# Building a minibinder around a tyrosine loop

A tyrosine on a surface loop is the landmark of our site, which also offers tryptophans, methionines and several positive side chains. It belongs to the target, an MmcQ/YjbR family DNA-binding protein from Erysipelothrix. We will follow an 85-residue minibinder as a script edited it, each round starting from the best design so far, the parent sequence. None of these binders was made or assayed, so every structure and outcome is a prediction.

Here is the target: MKPEKIKQVCLQNKGTVYDFKEEWNAERALVGGKMYLMMGTNKEGDPIVTVKAEPSEGARYREMYPGIITEGYYMNKVHWISIRMDKEVDETLIETLINESYELIFKSLTKKMQTEIK

And here is the starting binder: NDPDENDPDPNWDEIGEALFRRIRTAVSIYREAYGRPSADTDRLARDIRRLQRQAARASGPAKARIIRQAARAFRSWRRRIAAAQ

In silico complex, binder last:
């Protein structure tokens, strides 16, 4: 999936702010000031997209896609997964993972913030 | 001296710069993703700033020791945050 399409999927999620963080050399998607997607590289220079996932779901995806979906780069590995963007991956799966990450972060916001975003 | 002349010594200046940058980035990413105070992370951040200054003033084996100390601190920190404090 191309980087431009990743951004488009993120921007379809209501309240998304999409930015570039120079310190990380990475693009991010945030909702309510909390990140739900980071797009950058791992220490080997491989392109990755990192998203939040339910622990059991994240573990399942890592097992199903060895070498493609890994523990979150520099994040709590229980809640975050990284997807290798230089590997063949179903684009529908990537979109699903992005949208599920958005929902997890959105639900973690206060009810006031959730109401303001909607 | 030219590194292509089969010098067996590692380029500790280059290794150190890459390591310290990697650690600072990792700390910043973790703080953003975790979103809560972390004493282990604050300690690593302080220790890395100190070690980077010490490494900048050191050369040869002394610099190597400081860089290895930073690498060990980084690995220990990664284990701790993986255990879900």

Let's get our bearings. The binder's first helix lay across the site, with its Ile29 against the target's Trp24, Met38, Met75 and our landmark, Tyr74. From the binder's third helix, Phe74, which happens to share that number, met the same tyrosine.

## Round 1: R78L+A83G

We begin near the binder's C-terminus. Its Arg78, in the third helix, grazed target Tyr74, while its Ala83, in the tail, had no lasting partner.

The variant was expected to be a stronger binder, and both edits were kept. Leu78 rested against target Tyr74 and Gly83 brushed target Lys77, although binder Arg22 lost its hydrogen bond to the tyrosine. Leucine plausibly suited the aromatic ring, and glycine may have freed the tail, but their contributions could not be separated.

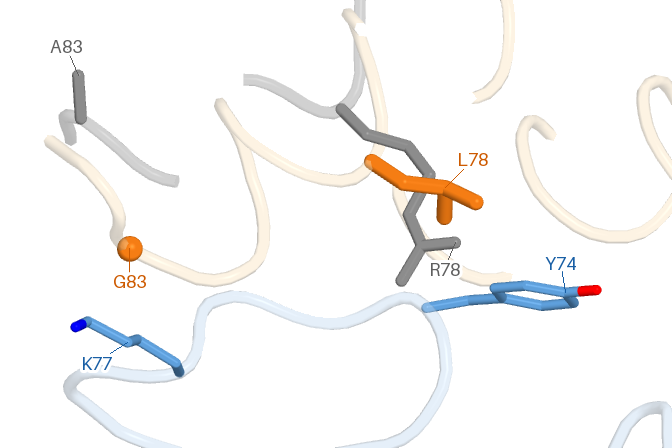
R78L+A83G beside target Tyr74 and Lys77, with old side chains in gray, new ones in orange and target residues in blue. Only one of the repeated predictions is pictured each time, with dashes for its possible hydrogen bonds; the discussion ignores those that don't recur across predictions.

## Round 2: R22A+E32R+A33R

Now to the first helix. Binder Arg22 lay against target Lys43, binder Glu32 touched target Trp24 and formed a salt bridge with target Arg28, and binder Ala33 nestled against target Met75 and Trp80.

A much weaker binder was expected, and no reliable bound arrangement emerged. Arginine at position 32 probably turned attraction into repulsion, while at position 33 it may have crowded a nonpolar surface.

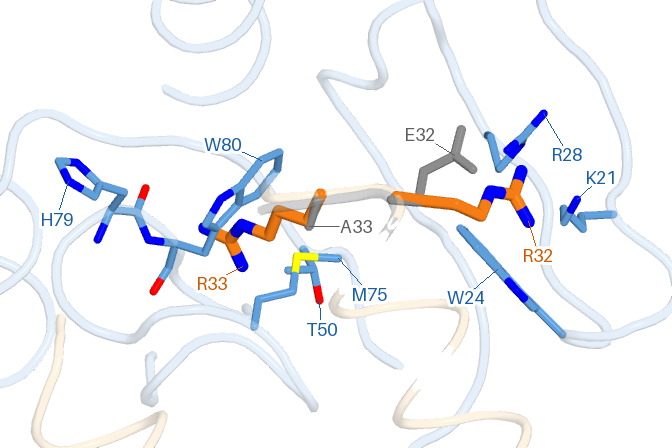
E32R+A33R laid onto the parent's pose, near target Trp24, Arg28, Met75 and Trp80.

## Round 3: R22D+I29L+E32G

The binder's Arg22 and Glu32, partners of target Lys43 and Arg28, changed again. With them went Ile29, which sat among target Trp24, Met38, Tyr74 and Met75.

This combination was expected to bind far more weakly, and it could not be placed with confidence. Glycine cannot form the salt bridge and tends to loosen helices, while leucine branches differently from isoleucine. Either could have mattered, as could the charge reversal at position 22.

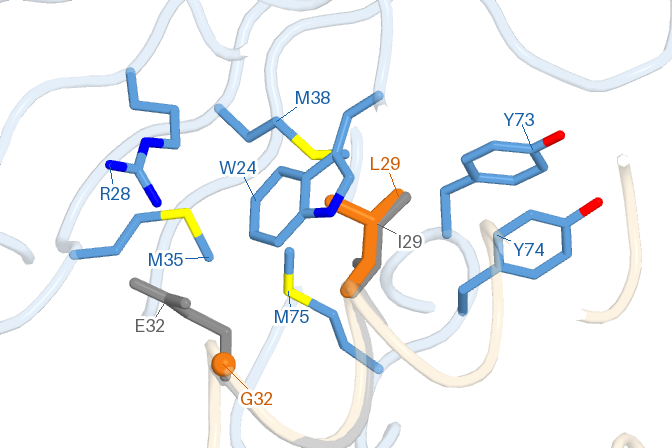
I29L+E32G laid onto the parent's pose, with target Trp24, Arg28, Met38, Tyr74 and Met75.

## Round 4: I81V

Here the side chain shrank by one carbon. Ile81, in the binder's third helix, had lightly touched target Tyr74 and Asn76.

The result was expected to be a much stronger binder and became the parent sequence. Val81 itself only skimmed target Met75, Asn76 and Lys77, so look elsewhere. Binder Tyr30 gained a backbone-to-backbone hydrogen bond with target Tyr74 and a hydrogen bond to target Asn76, and the backbone of binder Leu78 bonded to target Lys77. The smaller side chain may have let both helices settle against the target loop.

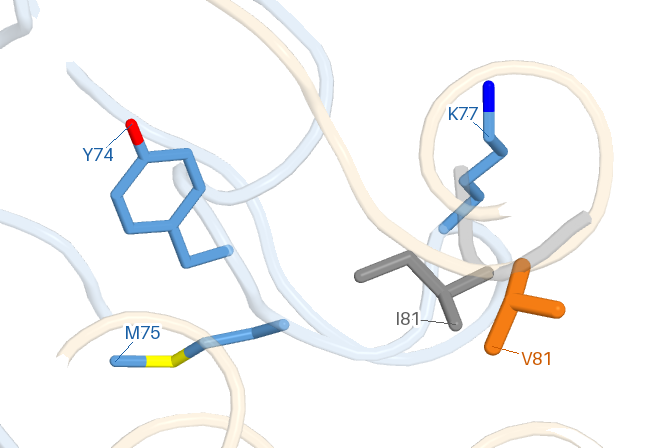
I81V with target Tyr74, Met75 and Lys77.

## Round 5: N1D+Q85E

Next, both ends of the binder became acidic. Asn1 had grazed target Lys43, while Gln85 had leaned on target Thr70 and hydrogen-bonded through its backbone to target Asn42.

Expected binding was about the same, and the parent sequence stayed. Asp1 had no steady contact, and Glu85 left target Thr70 but kept the backbone bond. These terminal side chains apparently contributed little.

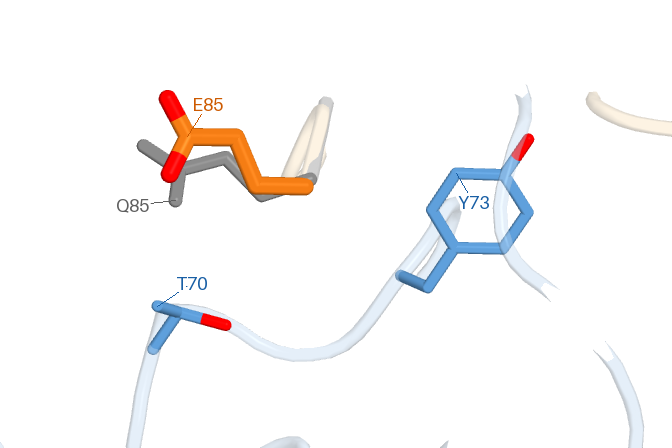
Q85E with target Thr70 and Tyr73.

## Round 6: R36E

This edit reversed the charge of Arg36, in the loop after the binder's first helix. The arginine had only just reached target His79.

The variant was expected to be a far weaker binder. Glu36 found no partner, and binder Tyr30 lost its backbone bond to target Tyr74 along with its packing on that residue and Met75. Binder Tyr30 and Tyr34 now met target Val78, and binder Thr25 bonded to the backbone of target Glu23. This suggests the binder had shifted, though the faint original contact doesn't explain why.

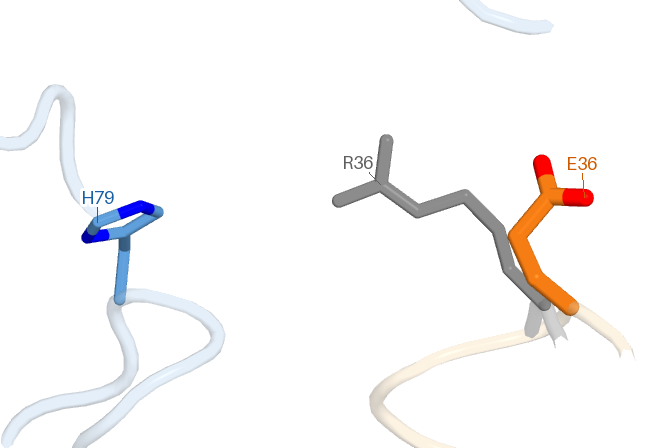
R36E with target His79.

## Round 7: A33W+L78Q+A84E

Binder Ala33 sat against target Met75 and Trp80, binder Leu78 engaged target Tyr74 and Lys77, and binder Ala84 brushed target Tyr73.

Replacing them was expected to give a much weaker binder, with no trustworthy pose. Tryptophan was probably too large for the alanine's space, and glutamine offered the tyrosine a more polar neighbor, but no single edit can take the blame.

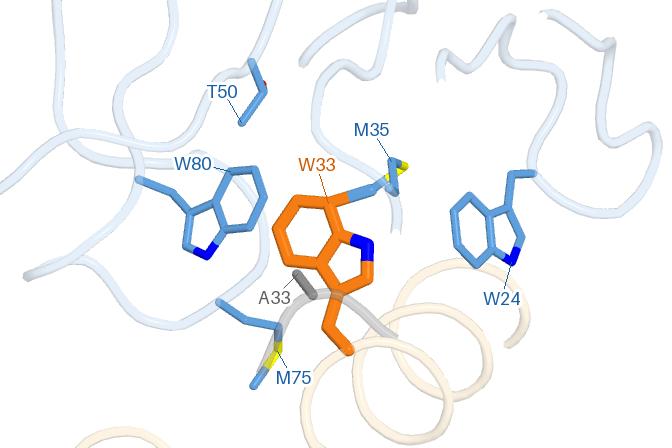
A33W among target Trp24, Met35, Met75 and Trp80.

## Round 8: A33L+R79Y

This time leucine replaced binder Ala33 beside target Met75 and Trp80. Tyrosine replaced binder Arg79, whose backbone had bonded to target Lys77.

Far weaker binding was expected, and the complex was uncertain. Leucine is nonpolar and favors helices, so any trouble at position 33 likely came from its size. The other edit may also have contributed.

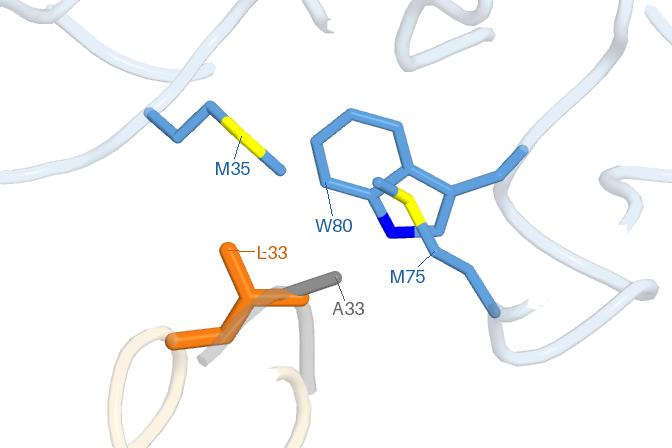
A33L with target Met35, Met75 and Trp80.

## Round 9: T25R+I29M

Binder Thr25 and Ile29, a helical turn apart, both rested on target Trp24. The isoleucine also reached target Met38, Tyr74 and Met75.

The pair was expected to make a weaker binder. Arg25 still lay against target Trp24, and Met29 kept the old partners except target Met75. Flexible methionine perhaps filled this hollow less well than branched isoleucine, though the arginine could have carried its own cost.

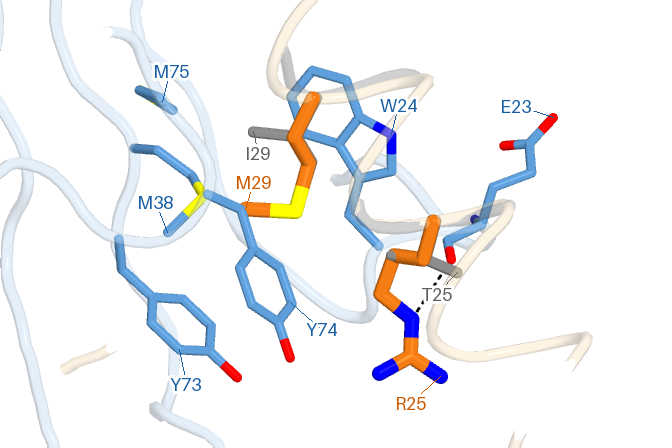
T25R+I29M with target Glu23, Trp24, Met38, Tyr74 and Met75.

## Round 10: F74N

Remember the two aromatic residues that share a number. Binder Phe74, lying against target Tyr74, now became a small polar asparagine.

This variant was expected to be a much weaker binder and had no dependable placement. Losing nonpolar bulk may have disturbed the interface or the packing of the binder's own helices.

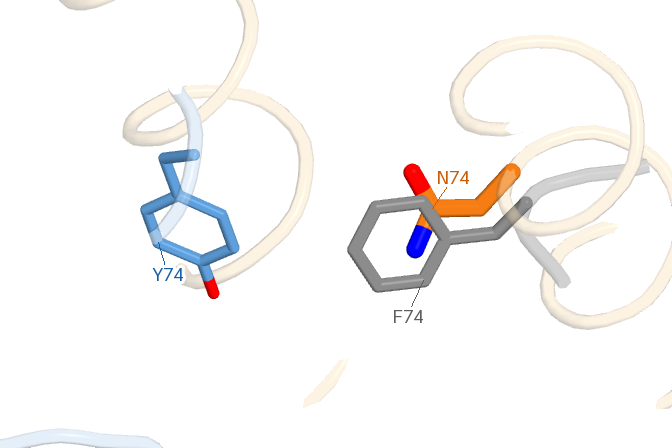
The binder's F74N edit beside target Tyr74.

## Round 11: A33E

Here binder Ala33, the neighbor of target Met75 and Trp80, was changed on its own.

The expectation was a far weaker binder, and no convincing complex formed. This time we can assign the effect to position 33. Glutamate is both longer and charged, and either property could be costly against a close nonpolar surface.

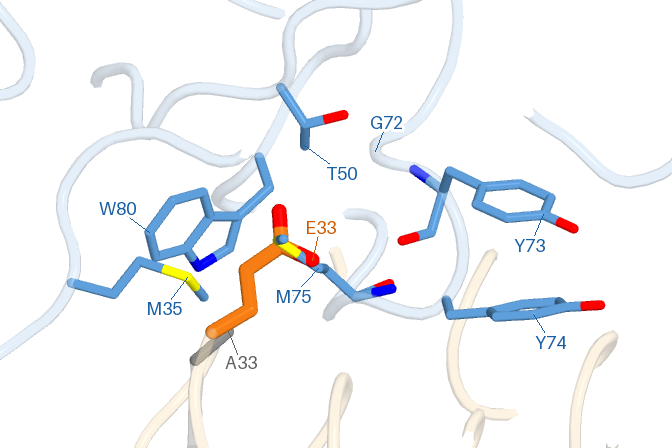
A33E laid onto the parent's pose, near target Met35, Met75 and Trp80.

## Round 12: D2E+R22S+E32D

Binder Asp2 had no regular contact, binder Arg22 lay against target Lys43 and Tyr74, and binder Glu32 spanned target Trp24 and Arg28.

Together the edits were expected to weaken binding greatly, leaving the pose unresolved. Aspartate kept the charge at position 32 but may have lacked the reach, and serine at position 22 offered much less surface than arginine.

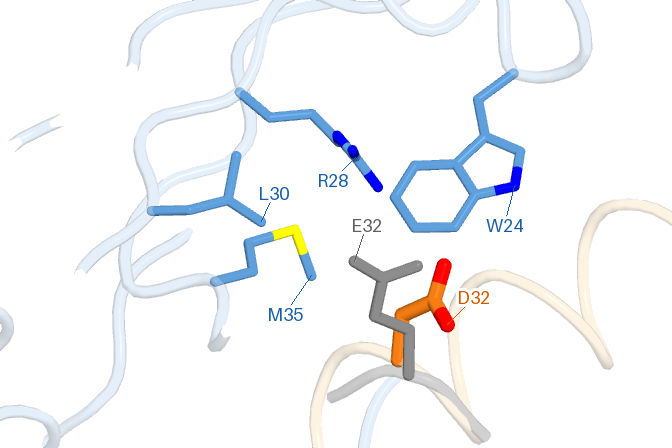
E32D laid onto the parent's pose, with target Trp24, Arg28, Leu30 and Met35.

## Round 13: Y34H+I48A+A58S

Tyr34, in the binder's first helix, leaned on target Asn76. The binder's Ile48, in the second helix, and Ala58, in a loop, had no steady contact with the target.

This design was expected to be a stronger binder, and all three edits entered the parent sequence. His34 only grazed target Asn76, Ala48 and Ser58 stayed out of contact, and binder Arg22 regained its hydrogen bond to target Tyr74. A subtle repositioning is possible, but the contacts don't reveal which edit helped.

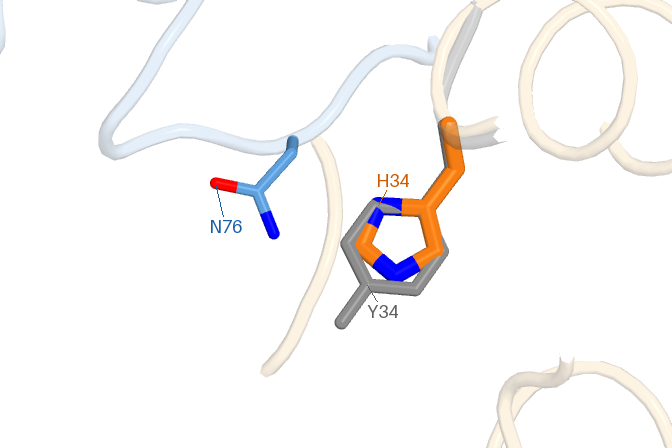
Y34H with target Asn76.

## Round 14: R22W+A84M

Binder Arg22 now both touched target Lys43 and bonded to target Tyr74. In the tail, binder Ala84 skimmed target Tyr73.

The variant was expected to be a much weaker binder. Yet Trp22 lay against both of the arginine's partners and kept a hydrogen bond to the tyrosine, while Met84 reached target Lys43. These reasonable-looking contacts leave the decline unexplained.

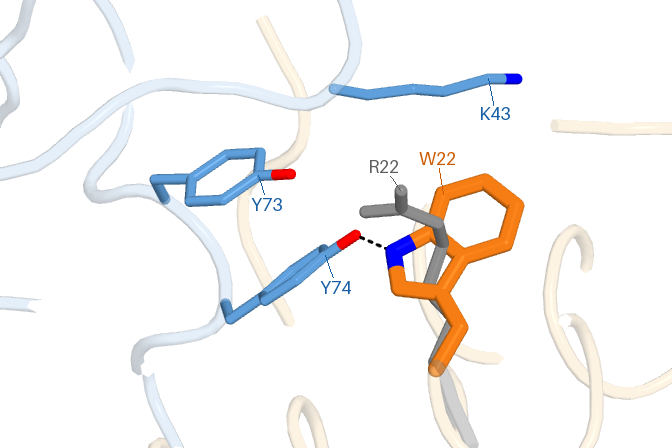
R22W with target Lys43, Tyr73 and Tyr74.

## Round 15: H34G+L78K+V81L

All three positions faced the target loop. Binder His34 brushed target Asn76, binder Leu78 engaged target Tyr74 and Lys77, and binder Val81 lightly met target Met75 through Lys77.

A far weaker binder was expected. Gly34 lost contact and Lys78 scarcely reached the tyrosine, although Leu81 packed against target Tyr74 and Lys77 and made a backbone bond with the latter. Binder Thr25 gained a hydrogen bond, but binder Arg22, Tyr30 and Arg79 lost theirs to target Tyr74, Asn76 and Lys77, respectively. Added bulk at position 81 or charge at 78 may have unseated the helices.

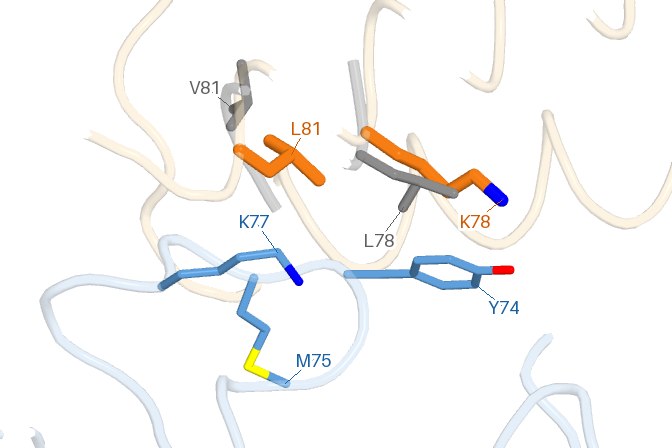
L78K+V81L with target Tyr74, Met75 and Lys77.

## Round 16: A26V+R80V+Q85N

Binder Ala26 rested on target Tyr74, binder Arg80 grazed target Lys77, and the backbone of binder Gln85 bonded to target Asn42.

The edited design was expected to bind much more weakly. Val26 still met the tyrosine, but Val80 and Asn85 had no lasting contacts. Binder Tyr30 lost its backbone bond to target Tyr74 and its packing there and on target Met75. One possibility is that the larger Val26 held the first helix away from the loop.

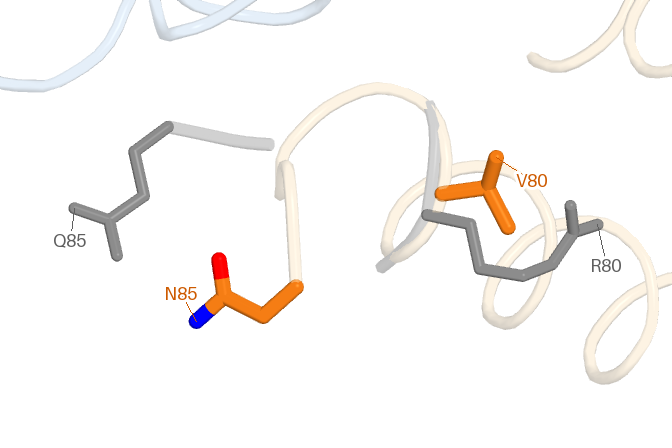
R80V+Q85N with the old binder laid onto the new pose and no target residue near enough to draw.

## Round 17: F74I

We return to binder Phe74, against target Tyr74, this time with isoleucine as the replacement.

The variant was expected to be about as strong a binder as the parent sequence, which was retained. Ile74 made no steady target contact, while binder Ala82 gained packing on target Met75. Compare this with asparagine: nonpolar character at this position seemed to matter more than contact between the rings.

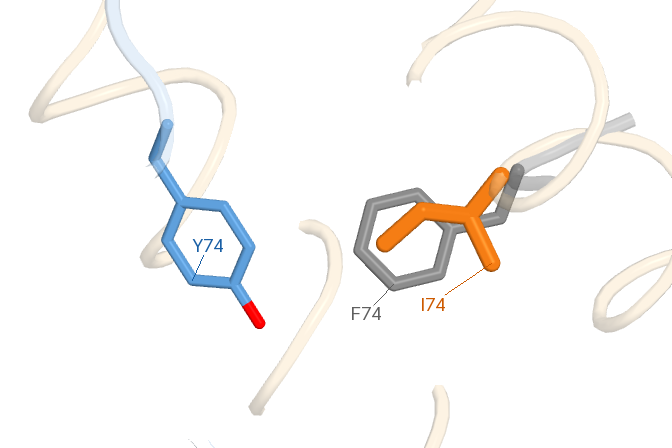
The binder's F74I edit beside target Tyr74.

## Round 18: R22T+A26N+V81D

Binder Arg22 and Ala26 both met target Tyr74, with the arginine also touching target Lys43. Binder Val81 lay lightly along target Met75, Asn76 and Lys77.

These edits were expected to produce a far weaker binder, and its position could not be established. Asparagine and aspartate probably paid a price for shedding water where small nonpolar groups had fitted, and losing the arginine may have added to it.

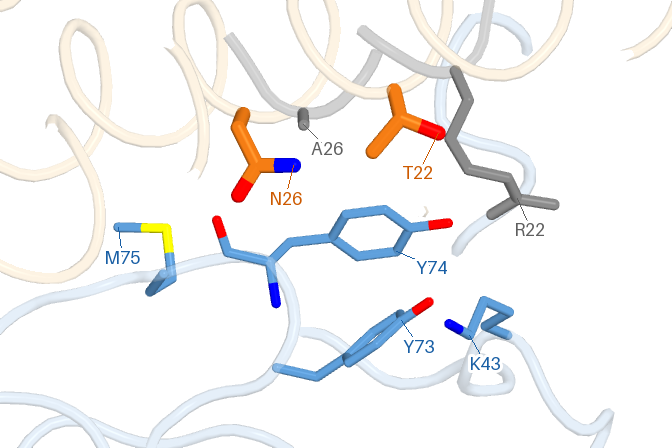
R22T+A26N with target Lys43, Tyr73, Tyr74 and Met75.

## The resulting design and its lessons

The best design came from round 13 and carried Y34H+I48A+A58S+R78L+I81V+A83G. It was expected to be a much stronger binder than the start, with a confidently modelled interface.

Here is its sequence: NDPDENDPDPNWDEIGEALFRRIRTAVSIYREAHGRPSADTDRLARDARRLQRQAARSSGPAKARIIRQAARAFRSWLRRVAGAQ

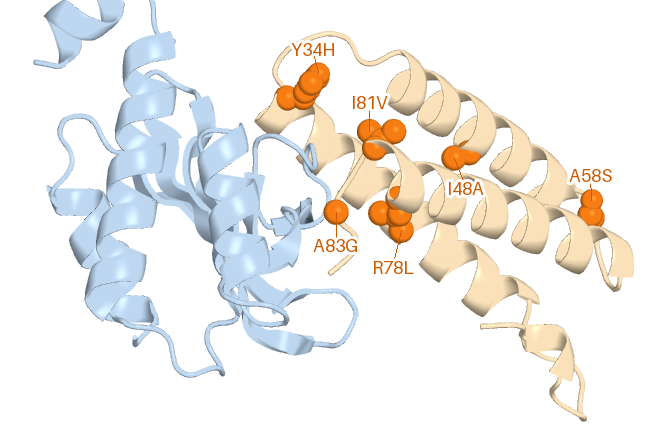
The whole final complex, with the target in pale blue, the binder in pale orange and side chains that differ from the start as orange spheres.

So what did this target want? The predictions favored a first helix with Thr25 and Ser28 against target Trp24, branched Ile29 in the nonpolar hollow, and Glu32 reaching target Arg28. They favored small alanines at binder positions 26 and 33, facing target Tyr74 and the Met75 and Trp80 pair, and arginine at position 22. Much of that evidence came from combined edits, and Ser28 was never varied.

In the third helix, the predictions favored a sizeable nonpolar residue at position 74, leucine at 78 and, most clearly, valine at 81. Backbone bonding accompanied this packing: binder Tyr30 paired with target Tyr74, binder Leu78 and Arg79 with target Lys77, and binder Gly83 with target Gly72, Tyr74 and Met75.

The predictions argued against bulk or charge at binder position 33, glutamate at 36 and asparagine at 74, and every combination that replaced Arg22 or Glu32 fared badly. Above all, they favored side chains compact enough to let the binder's backbone lie against the target's tyrosine loop.